Side-chain swaps in an antibody Fv designed against VapC

The starting design is an antibody Fv modelled with loops from both chains resting on a largely helical surface of VapC, a tRNA(fMet)-specific endonuclease from Actinomycetes. All structures and changes in binding described here are computed, not measured.

Target sequence: MPSLDTNVLLRWLIQDVPEQTALVDELLARGGRFRVDDVAIIETVFVLERVMKLSRRTVGDSLEVLISTACLDFDRRLWNEIAESYVAHPKVSVADIFLALGARDGGAAPLLTFDQKLAGQVDDAALVR

Starting design: VH: QVQLQESGPGLVKPSETLSLTCTVSGFGEEPFILHWVRQAPGKGLEWLGVISLNGNTYYNTPFTSRLTISVDTSKNQFSLKLSSVTAADTAVYYCARSVILPLDHWGQGTLVTVSS VL: EIVLTQSPDFQSVTPKEKVTITCRASQSVHPKLHWYQQKPDQSPKLLIKHAKKLESGIPSRFSGSGSGTDFTLTINSLEAEDAATYYCQQSNSFPWTFGQGTKLEIK

Numbering runs sequentially along each chain, without an antibody scheme. Binder residues are labelled heavy or light, and unlabelled residues belong to VapC.

In CDR-H1, heavy Glu30 and Pro31 cover the patch formed by VapC Met52 and Leu54, while CDR-H3 reaches from Leu54 to the helix bearing Thr58, Asp61 and Ser62. Light Lys49 and Lys53 form salt bridges with that helix, and CDR-L3 lies across Gln15, Pro18, Thr21 and Asp25. Each mutant is built on and compared with the parent sequence, meaning the best design up to that point.

The first mutant is heavy I33N/L101R. Heavy Ile33 in CDR-H1 lies against Asp16, and heavy Leu101 in CDR-H3 against Asp61. The variant shows better predicted binding and becomes the parent sequence. Heavy Asn33 hydrogen-bonds to the backbone of Ile14 and Gln15. Heavy Arg101 meets Gln15, forms a salt bridge with Asp25 and takes over a bond to the Trp12 backbone from light Lys32. Replacing hydrocarbon beside acidic residues with polar groups that find partners probably helps, although the two contributions cannot be separated.

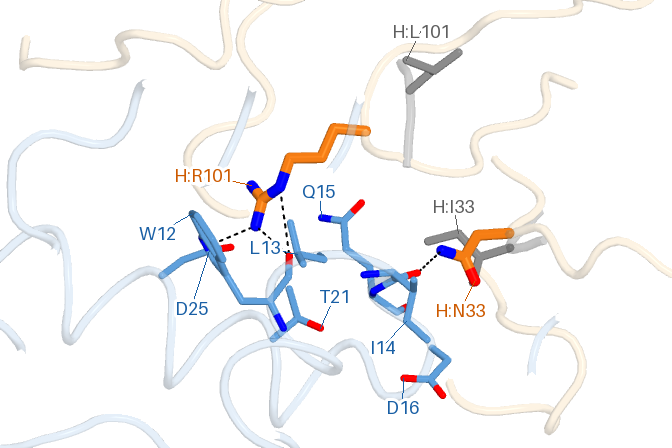
Heavy I33N/L101R near Trp12, Ile14, Gln15 and Asp25, with old side chains gray, new ones orange and target residues blue. Only one of the repeated predictions is pictured each time, with dashes for its possible hydrogen bonds; only those that persist from model to model count as bonds in the text.

Heavy E30V/P31I/N33H is combined with light H30S. Heavy Glu30 and Pro31 cover the Met52–Leu54 patch, heavy Asn33 bonds to the target backbone, and light His30 grazes Ser68. For this binder, the combination is predicted to hinder binding severely, and it is dropped. Heavy Val30 and Ile31 both lose VapC Leu54, which heavy Glu29 now contacts along with Ser55. Heavy His33 keeps the bond to Ile14 but not to Gln15. The pattern suggests that CDR-H1 has shifted into a poorer fit.

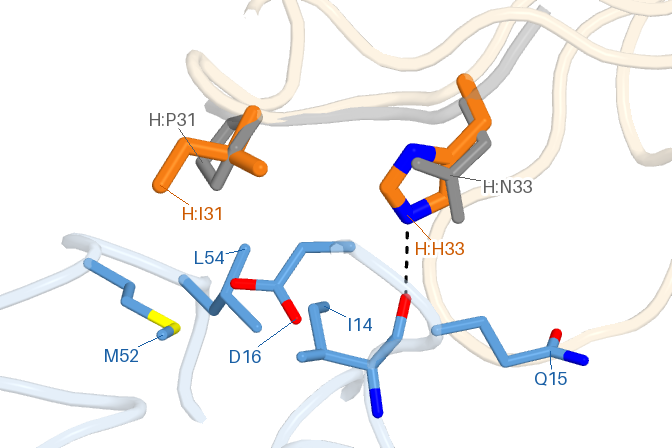
Heavy P31I/N33H with Ile14, Gln15, Met52 and Leu54.

Heavy N33S/N54R/R101M with light N92F changes both newly introduced residues, plus heavy Asn54 and light Asn92, which skim Asp16 and Asp25 respectively. In predicted binding, the mutant is on par with the parent sequence, which stays. The polar bonds of heavy Asn33 and Arg101 disappear, but heavy Met101 settles against Leu13 and Val65, and light Phe92 against Trp12 and Ala29. Added hydrophobic contact may make up for the missing bonds.

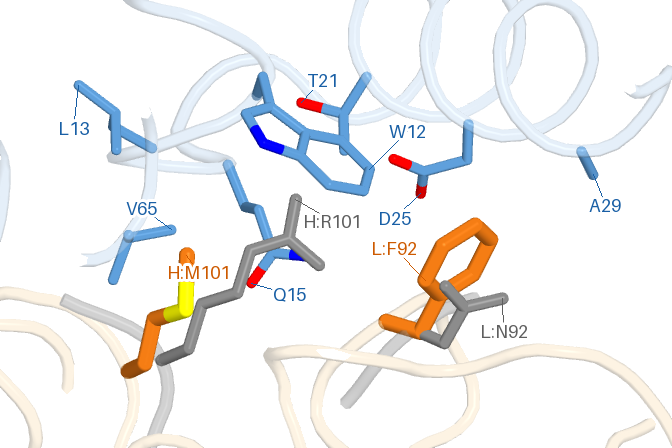
Heavy R101M and light N92F with Trp12, Leu13, Ala29 and Val65.

Light H30I replaces the CDR-L1 histidine at the fringe of Ser68. Applied to this binder, it is predicted to be neutral for binding and is not kept. The isoleucine finds no lasting partner, consistent with a peripheral position.

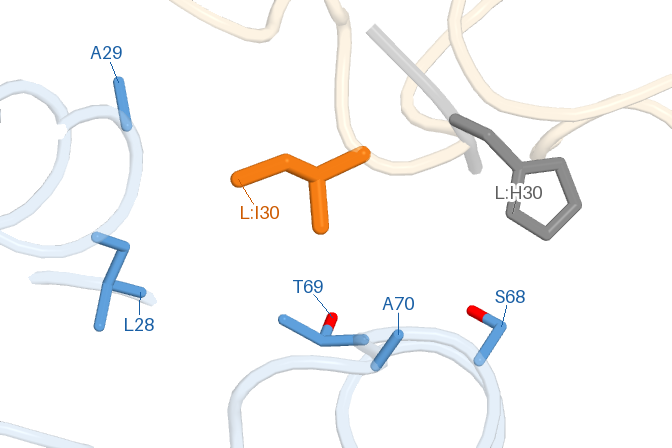
Light H30I near Ser68, Thr69 and Ala70.

Heavy P31L alters the proline resting on Met52 and Leu54. The variant shows essentially unchanged computed binding, so the proline stays. Unlike proline, leucine has a backbone NH, and its main chain forms a hydrogen bond with that of Met52. It no longer touches Leu54, however, and heavy Ile100 loses Ile14, so gains and losses may cancel.

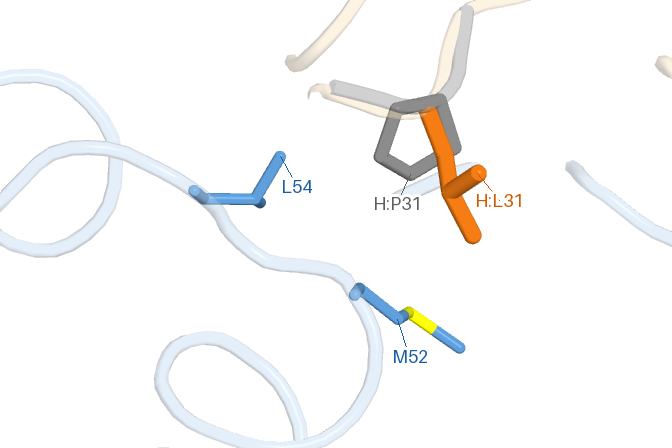
Heavy P31L beside Met52 and Leu54.

Heavy P31Y/N33L/R101Y with light K53T changes the same proline, the two heavy residues bonded to the Trp12–Gln15 backbone, and a lysine paired with Asp61 and Glu64. The set is modelled as binding-neutral and is not adopted. Heavy Tyr31 touches Asp16 and bonds to the Met52 backbone, while heavy Tyr101 bonds to the backbone of Trp12 and Leu13. Heavy Leu33 only leans on Gln15, and light Thr53 gives up the salt bridges. The tyrosines plausibly offset these losses.

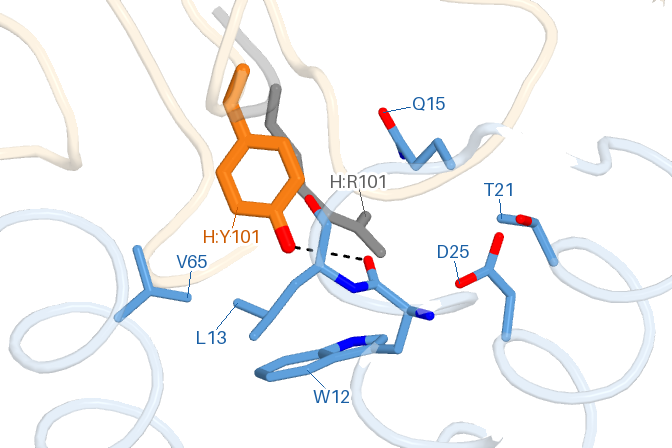
Heavy R101Y with Trp12, Leu13, Gln15 and Val65.

Heavy Y58H/I100T comes with light P31A/S93E. Heavy Tyr58 contacts Pro18 and Ala22, heavy Ile100 contacts Ile14, light Pro31 contacts Ser68, and light Ser93 brushes Asp25. In terms of binding the target, these swaps are expected to make the binder inferior to the parent sequence, and they are discarded. Heavy His58 and light Ala31 scarcely reach their partners, and heavy Thr100 trades its packing for a main-chain bond to Gln15. Thinner nonpolar contact is a likely cause, and light Glu93 also brings a negative charge near Asp25.

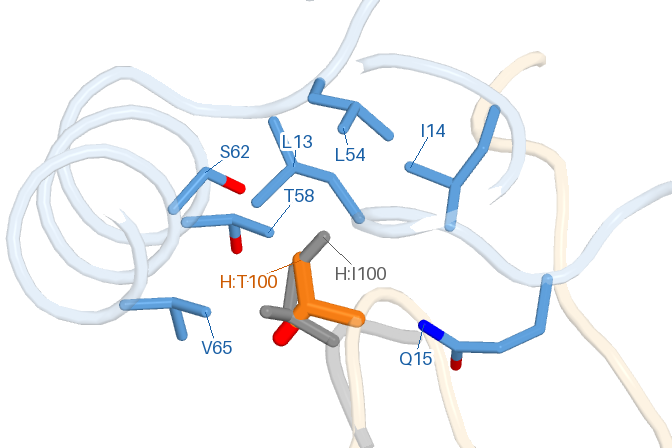
Heavy I100T with Leu13, Ile14, Gln15 and Ser62.

Heavy N33L/L34V/R101L is paired with light F94L. Heavy Asn33 and Arg101 supply the polar bonds around VapC Gln15, heavy Leu34 has no stable target contact, and light Phe94 spans Pro18, Thr21 and Ala22. The mutant is predicted to be detrimental to binding and is set aside. Heavy Leu33 and Leu101 sit against VapC Asp16 and Asp61 without hydrogen bonds, and heavy Ser52 loses its bond to Asp16. Light Leu94 leaves Ala22 but gains a main-chain bond to Asp25. New light-chain bonds apparently fail to compensate for the combined losses.

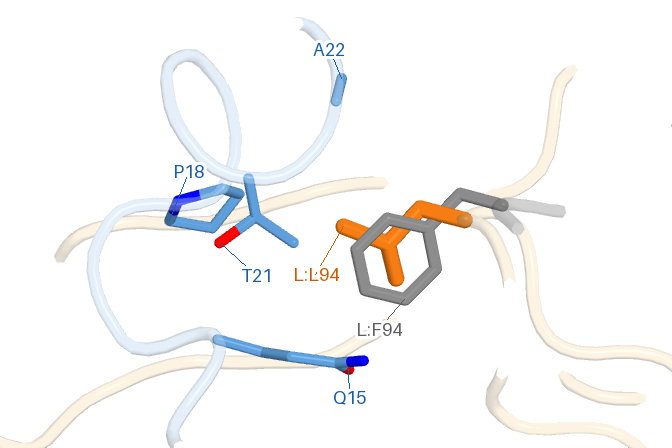
Light F94L with Gln15, Pro18, Thr21 and Ala22.

Heavy P31Y is next made alone, at the proline over Met52 and Leu54. The variant shows better predicted binding and is carried forward. Tyrosine makes the main-chain bond to Met52 and lies against Ile14, Asp16 and Met52, while heavy Val99 picks up Thr58 and heavy Ile100 picks up Leu54. Because leucine makes the same bond without benefit, the wider reach of the aromatic side chain is the likelier explanation.

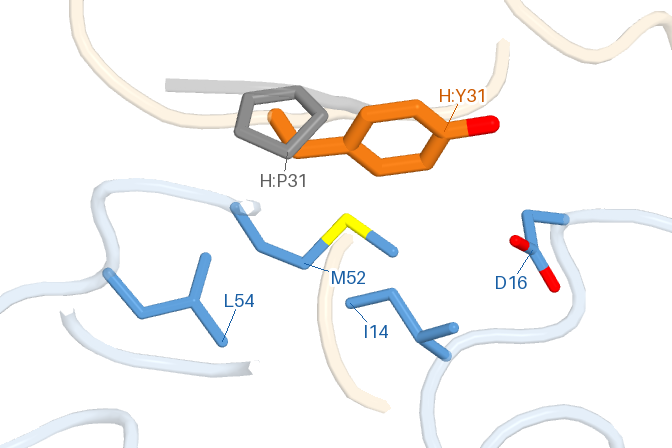
Heavy P31Y with Ile14, Asp16, Met52 and Leu54.

Heavy E30R/Y31F with light S56T/F94P changes that tyrosine, heavy Glu30 on Leu54, light Ser56 near Arg57, and light Phe94 on Pro18 and Thr21. For this binder, the swaps greatly hinder computed binding and are rejected. Heavy Phe31 keeps the ring's contacts but lacks the Met52 bond, and light Pro94 moves to Ala22 and Asp25. Heavy Arg30 disengages, and heavy Glu29 again takes up Leu54 and Ser55. This rearrangement accompanies both replacements of heavy Glu30, suggesting that it helps seat the loop, though both mutants also alter heavy position 31.

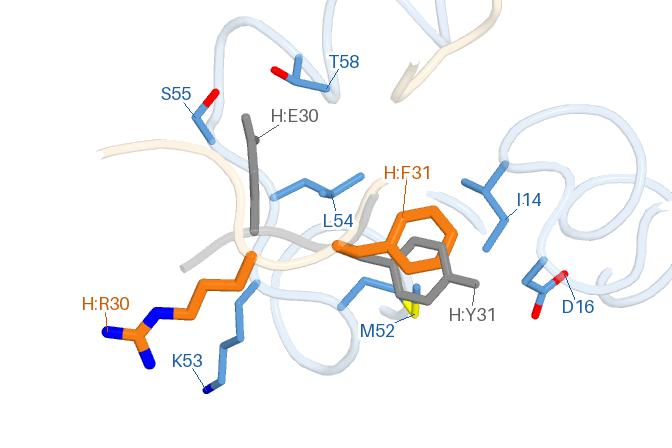
Heavy E30R/Y31F with Ile14, Asp16, Met52, Leu54 and Ser55.

Heavy R101L restores the original leucine in place of the arginine that engages Trp12, Gln15 and Asp25. Predicted binding is on par with the parent sequence, which retains arginine. The leucine rests on Val65, and light Lys32 resumes its bond to the Trp12 backbone. The Asp25 salt bridge thus seems dispensable here, which hints, without proof, that heavy I33N matters more in the first mutant.

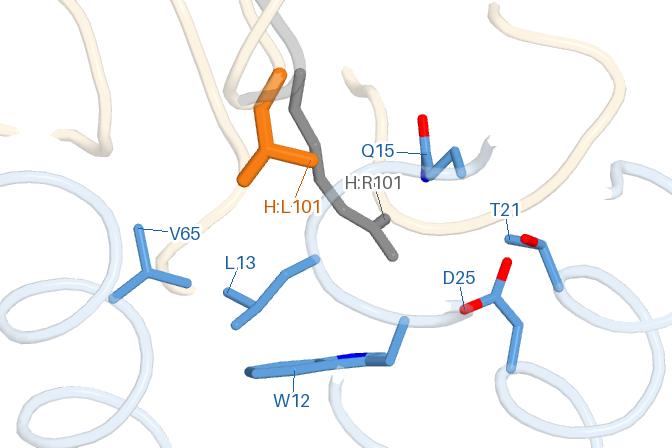
Heavy R101L with Trp12, Gln15, Asp25 and Val65.

Heavy E29D/Y58G is joined by light K32F/E55D. Heavy Glu29 just reaches Lys53, heavy Tyr58 covers Pro18, Glu19 and Ala22, light Lys32 lies on Trp12, and light Glu55 has no steady partner. The set is predicted to be neutral for binding and is not retained. Heavy Asp29 closes on VapC Lys53 and light Phe32 bridges Trp12 and Val65, whereas heavy Gly58 hardly meets Pro18. The new packing may balance the loss of the tyrosine ring.

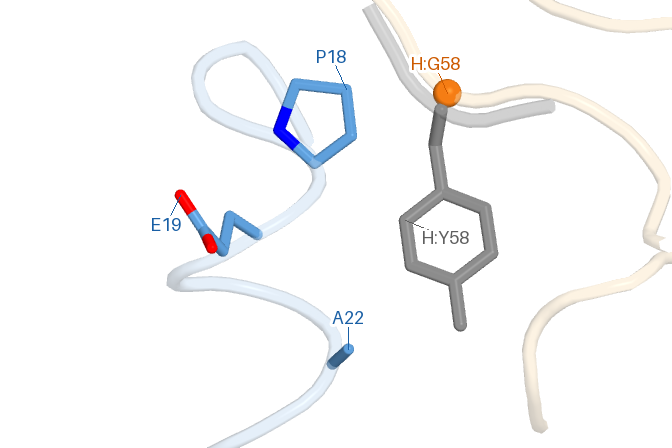
Heavy Y58G with Pro18, Glu19 and Ala22.

Heavy L34I with light H30G changes a leucine without stable target contact and the histidine bordering Ser68. The variant shows about the same modelled binding, and the parent sequence stands. Neither new residue engages VapC. Heavy Asn33 loses its bond to Gln15 and heavy Ile100 leaves Leu54, at no evident net cost.

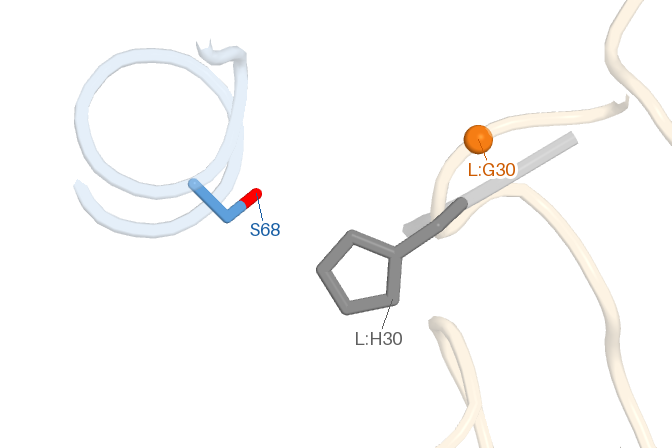
Light H30G near Ser68.

Heavy V50F enlarges a CDR-H2 residue that touches Pro18. The swap is computed to be binding-neutral and is left out. Phenylalanine meets the same proline and no new partner, so its extra bulk probably adds little.

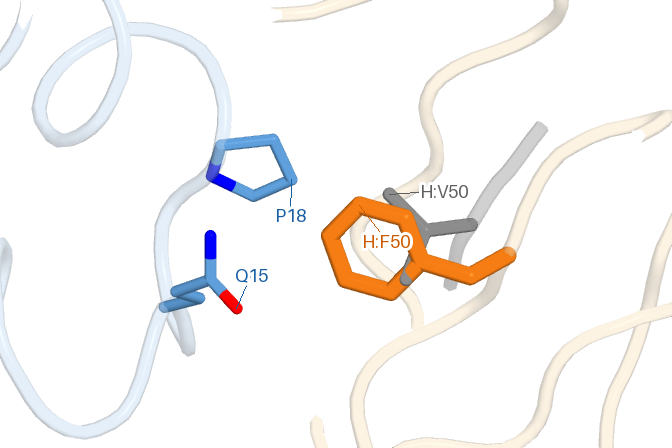
Heavy V50F with Gln15 and Pro18.

Light S56G replaces a CDR-L2 serine in marginal contact with Arg57. Expected binding is level with the parent sequence, which is kept. Glycine makes no persistent contact and the other contacts are undisturbed, as befits a position on the rim.

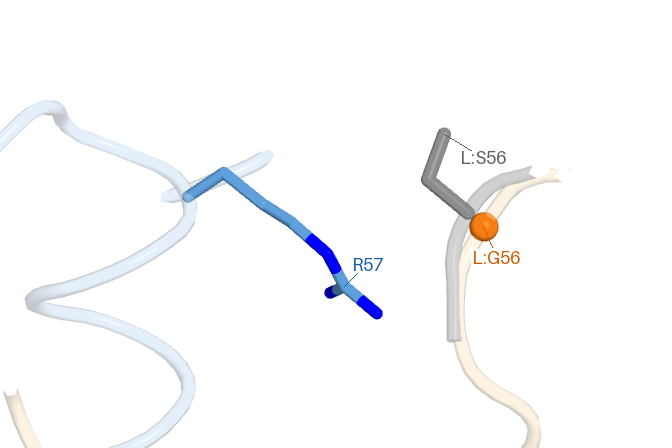
Light S56G near Arg57.

Heavy E29D/N56K is combined with light K32F/W96Y. Light Lys32 lies on Trp12, while the others make only glancing contact: heavy Glu29 with Lys53, heavy Asn56 with Asp16 through Pro18, and light Trp96 with Gln15. Applied to this binder, the swaps are predicted to be beneficial for binding, and they enter the parent sequence. Heavy Asp29 meets Lys53, heavy Lys56 lies along Pro18, light Phe32 spans Trp12 and Val65, and light Tyr96 both contacts and hydrogen-bonds to Gln15. Heavy E29D and light K32F also occur in an earlier neutral mutant, so either the other two swaps supply the gain or something there, perhaps heavy Y58G, masks it.

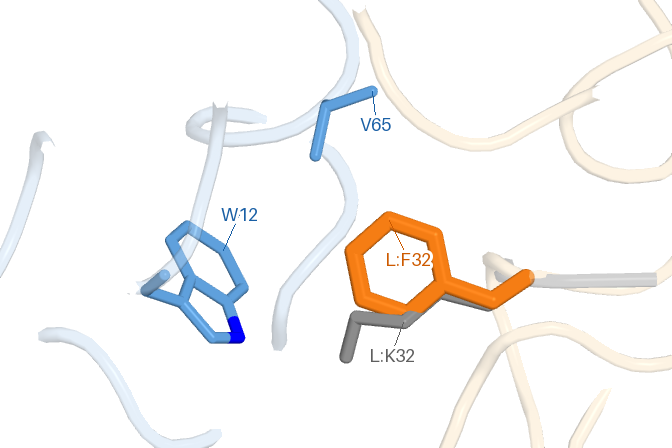
Light K32F with Trp12 and Val65.

Heavy S52H accompanies light E55Y. Heavy Ser52 in CDR-H2 hydrogen-bonds to the Asp16 backbone, whereas light Glu55 makes no regular contact. The variant shows poorer predicted binding and is dropped. Heavy His52 bonds to the Gln15 backbone, which heavy Asn33 releases, and heavy Tyr31 loses Asp16, although heavy Asn54 gains a bond there. Since light Tyr55 remains unengaged, crowding by the histidine is the more plausible cause.

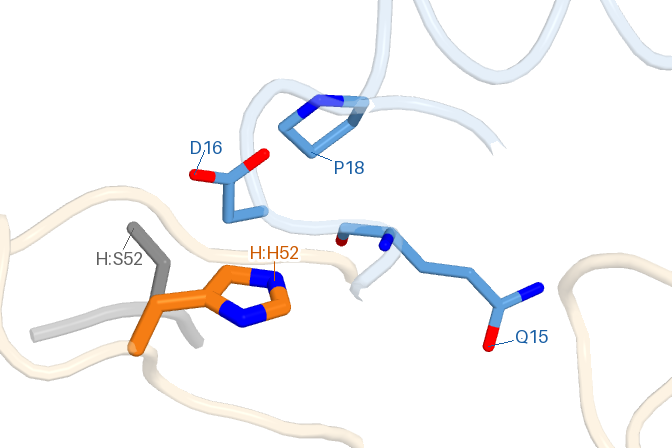
Heavy S52H with Gln15, Asp16 and Pro18.

The best design overall carries heavy E29D/P31Y/I33N/N56K/L101R and light K32F/W96Y. Its predicted binding is far better than that of the starting design, and its interface is modelled with confidence.

Final design: VH: QVQLQESGPGLVKPSETLSLTCTVSGFGDEYFNLHWVRQAPGKGLEWLGVISLNGKTYYNTPFTSRLTISVDTSKNQFSLKLSSVTAADTAVYYCARSVIRPLDHWGQGTLVTVSS VL: EIVLTQSPDFQSVTPKEKVTITCRASQSVHPFLHWYQQKPDQSPKLLIKHAKKLESGIPSRFSGSGSGTDFTLTINSLEAEDAATYYCQQSNSFPYTFGQGTKLEIK

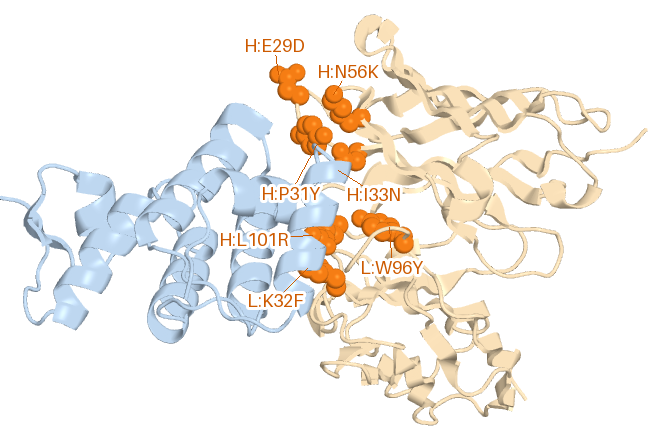
The final complex, with VapC pale blue, the Fv pale orange and side chains that differ from the start as orange spheres.

The predictions favor a binder that offers hydrogen bonds to the VapC stretch from Trp12 to Asp16 and surrounds them with aromatic packing. The clearest single preference is tyrosine at heavy 31, linking Ile14 and Asp16 with Met52. Evidence from combined swaps supports small polar residues at heavy 33 and 52, tyrosine at light 96 against Gln15, and phenylalanine at light 32 across Trp12 and Val65. Heavy Asp29 beside Lys53 and heavy Lys56 along Pro18 belong to the same favored set. Heavy 101 accepts arginine or leucine, and light 30 and 56 tolerate substitution. Light Lys49 and Lys53 complement the acidic patch at VapC Asp61 and Glu64, though neither is shown to be essential. On the evidence of mutants with several swaps, the predictions disfavor replacing heavy Glu30 over Leu54, enlarging heavy Ser52, removing the ring of light Phe94, and trimming several nonpolar contacts at once.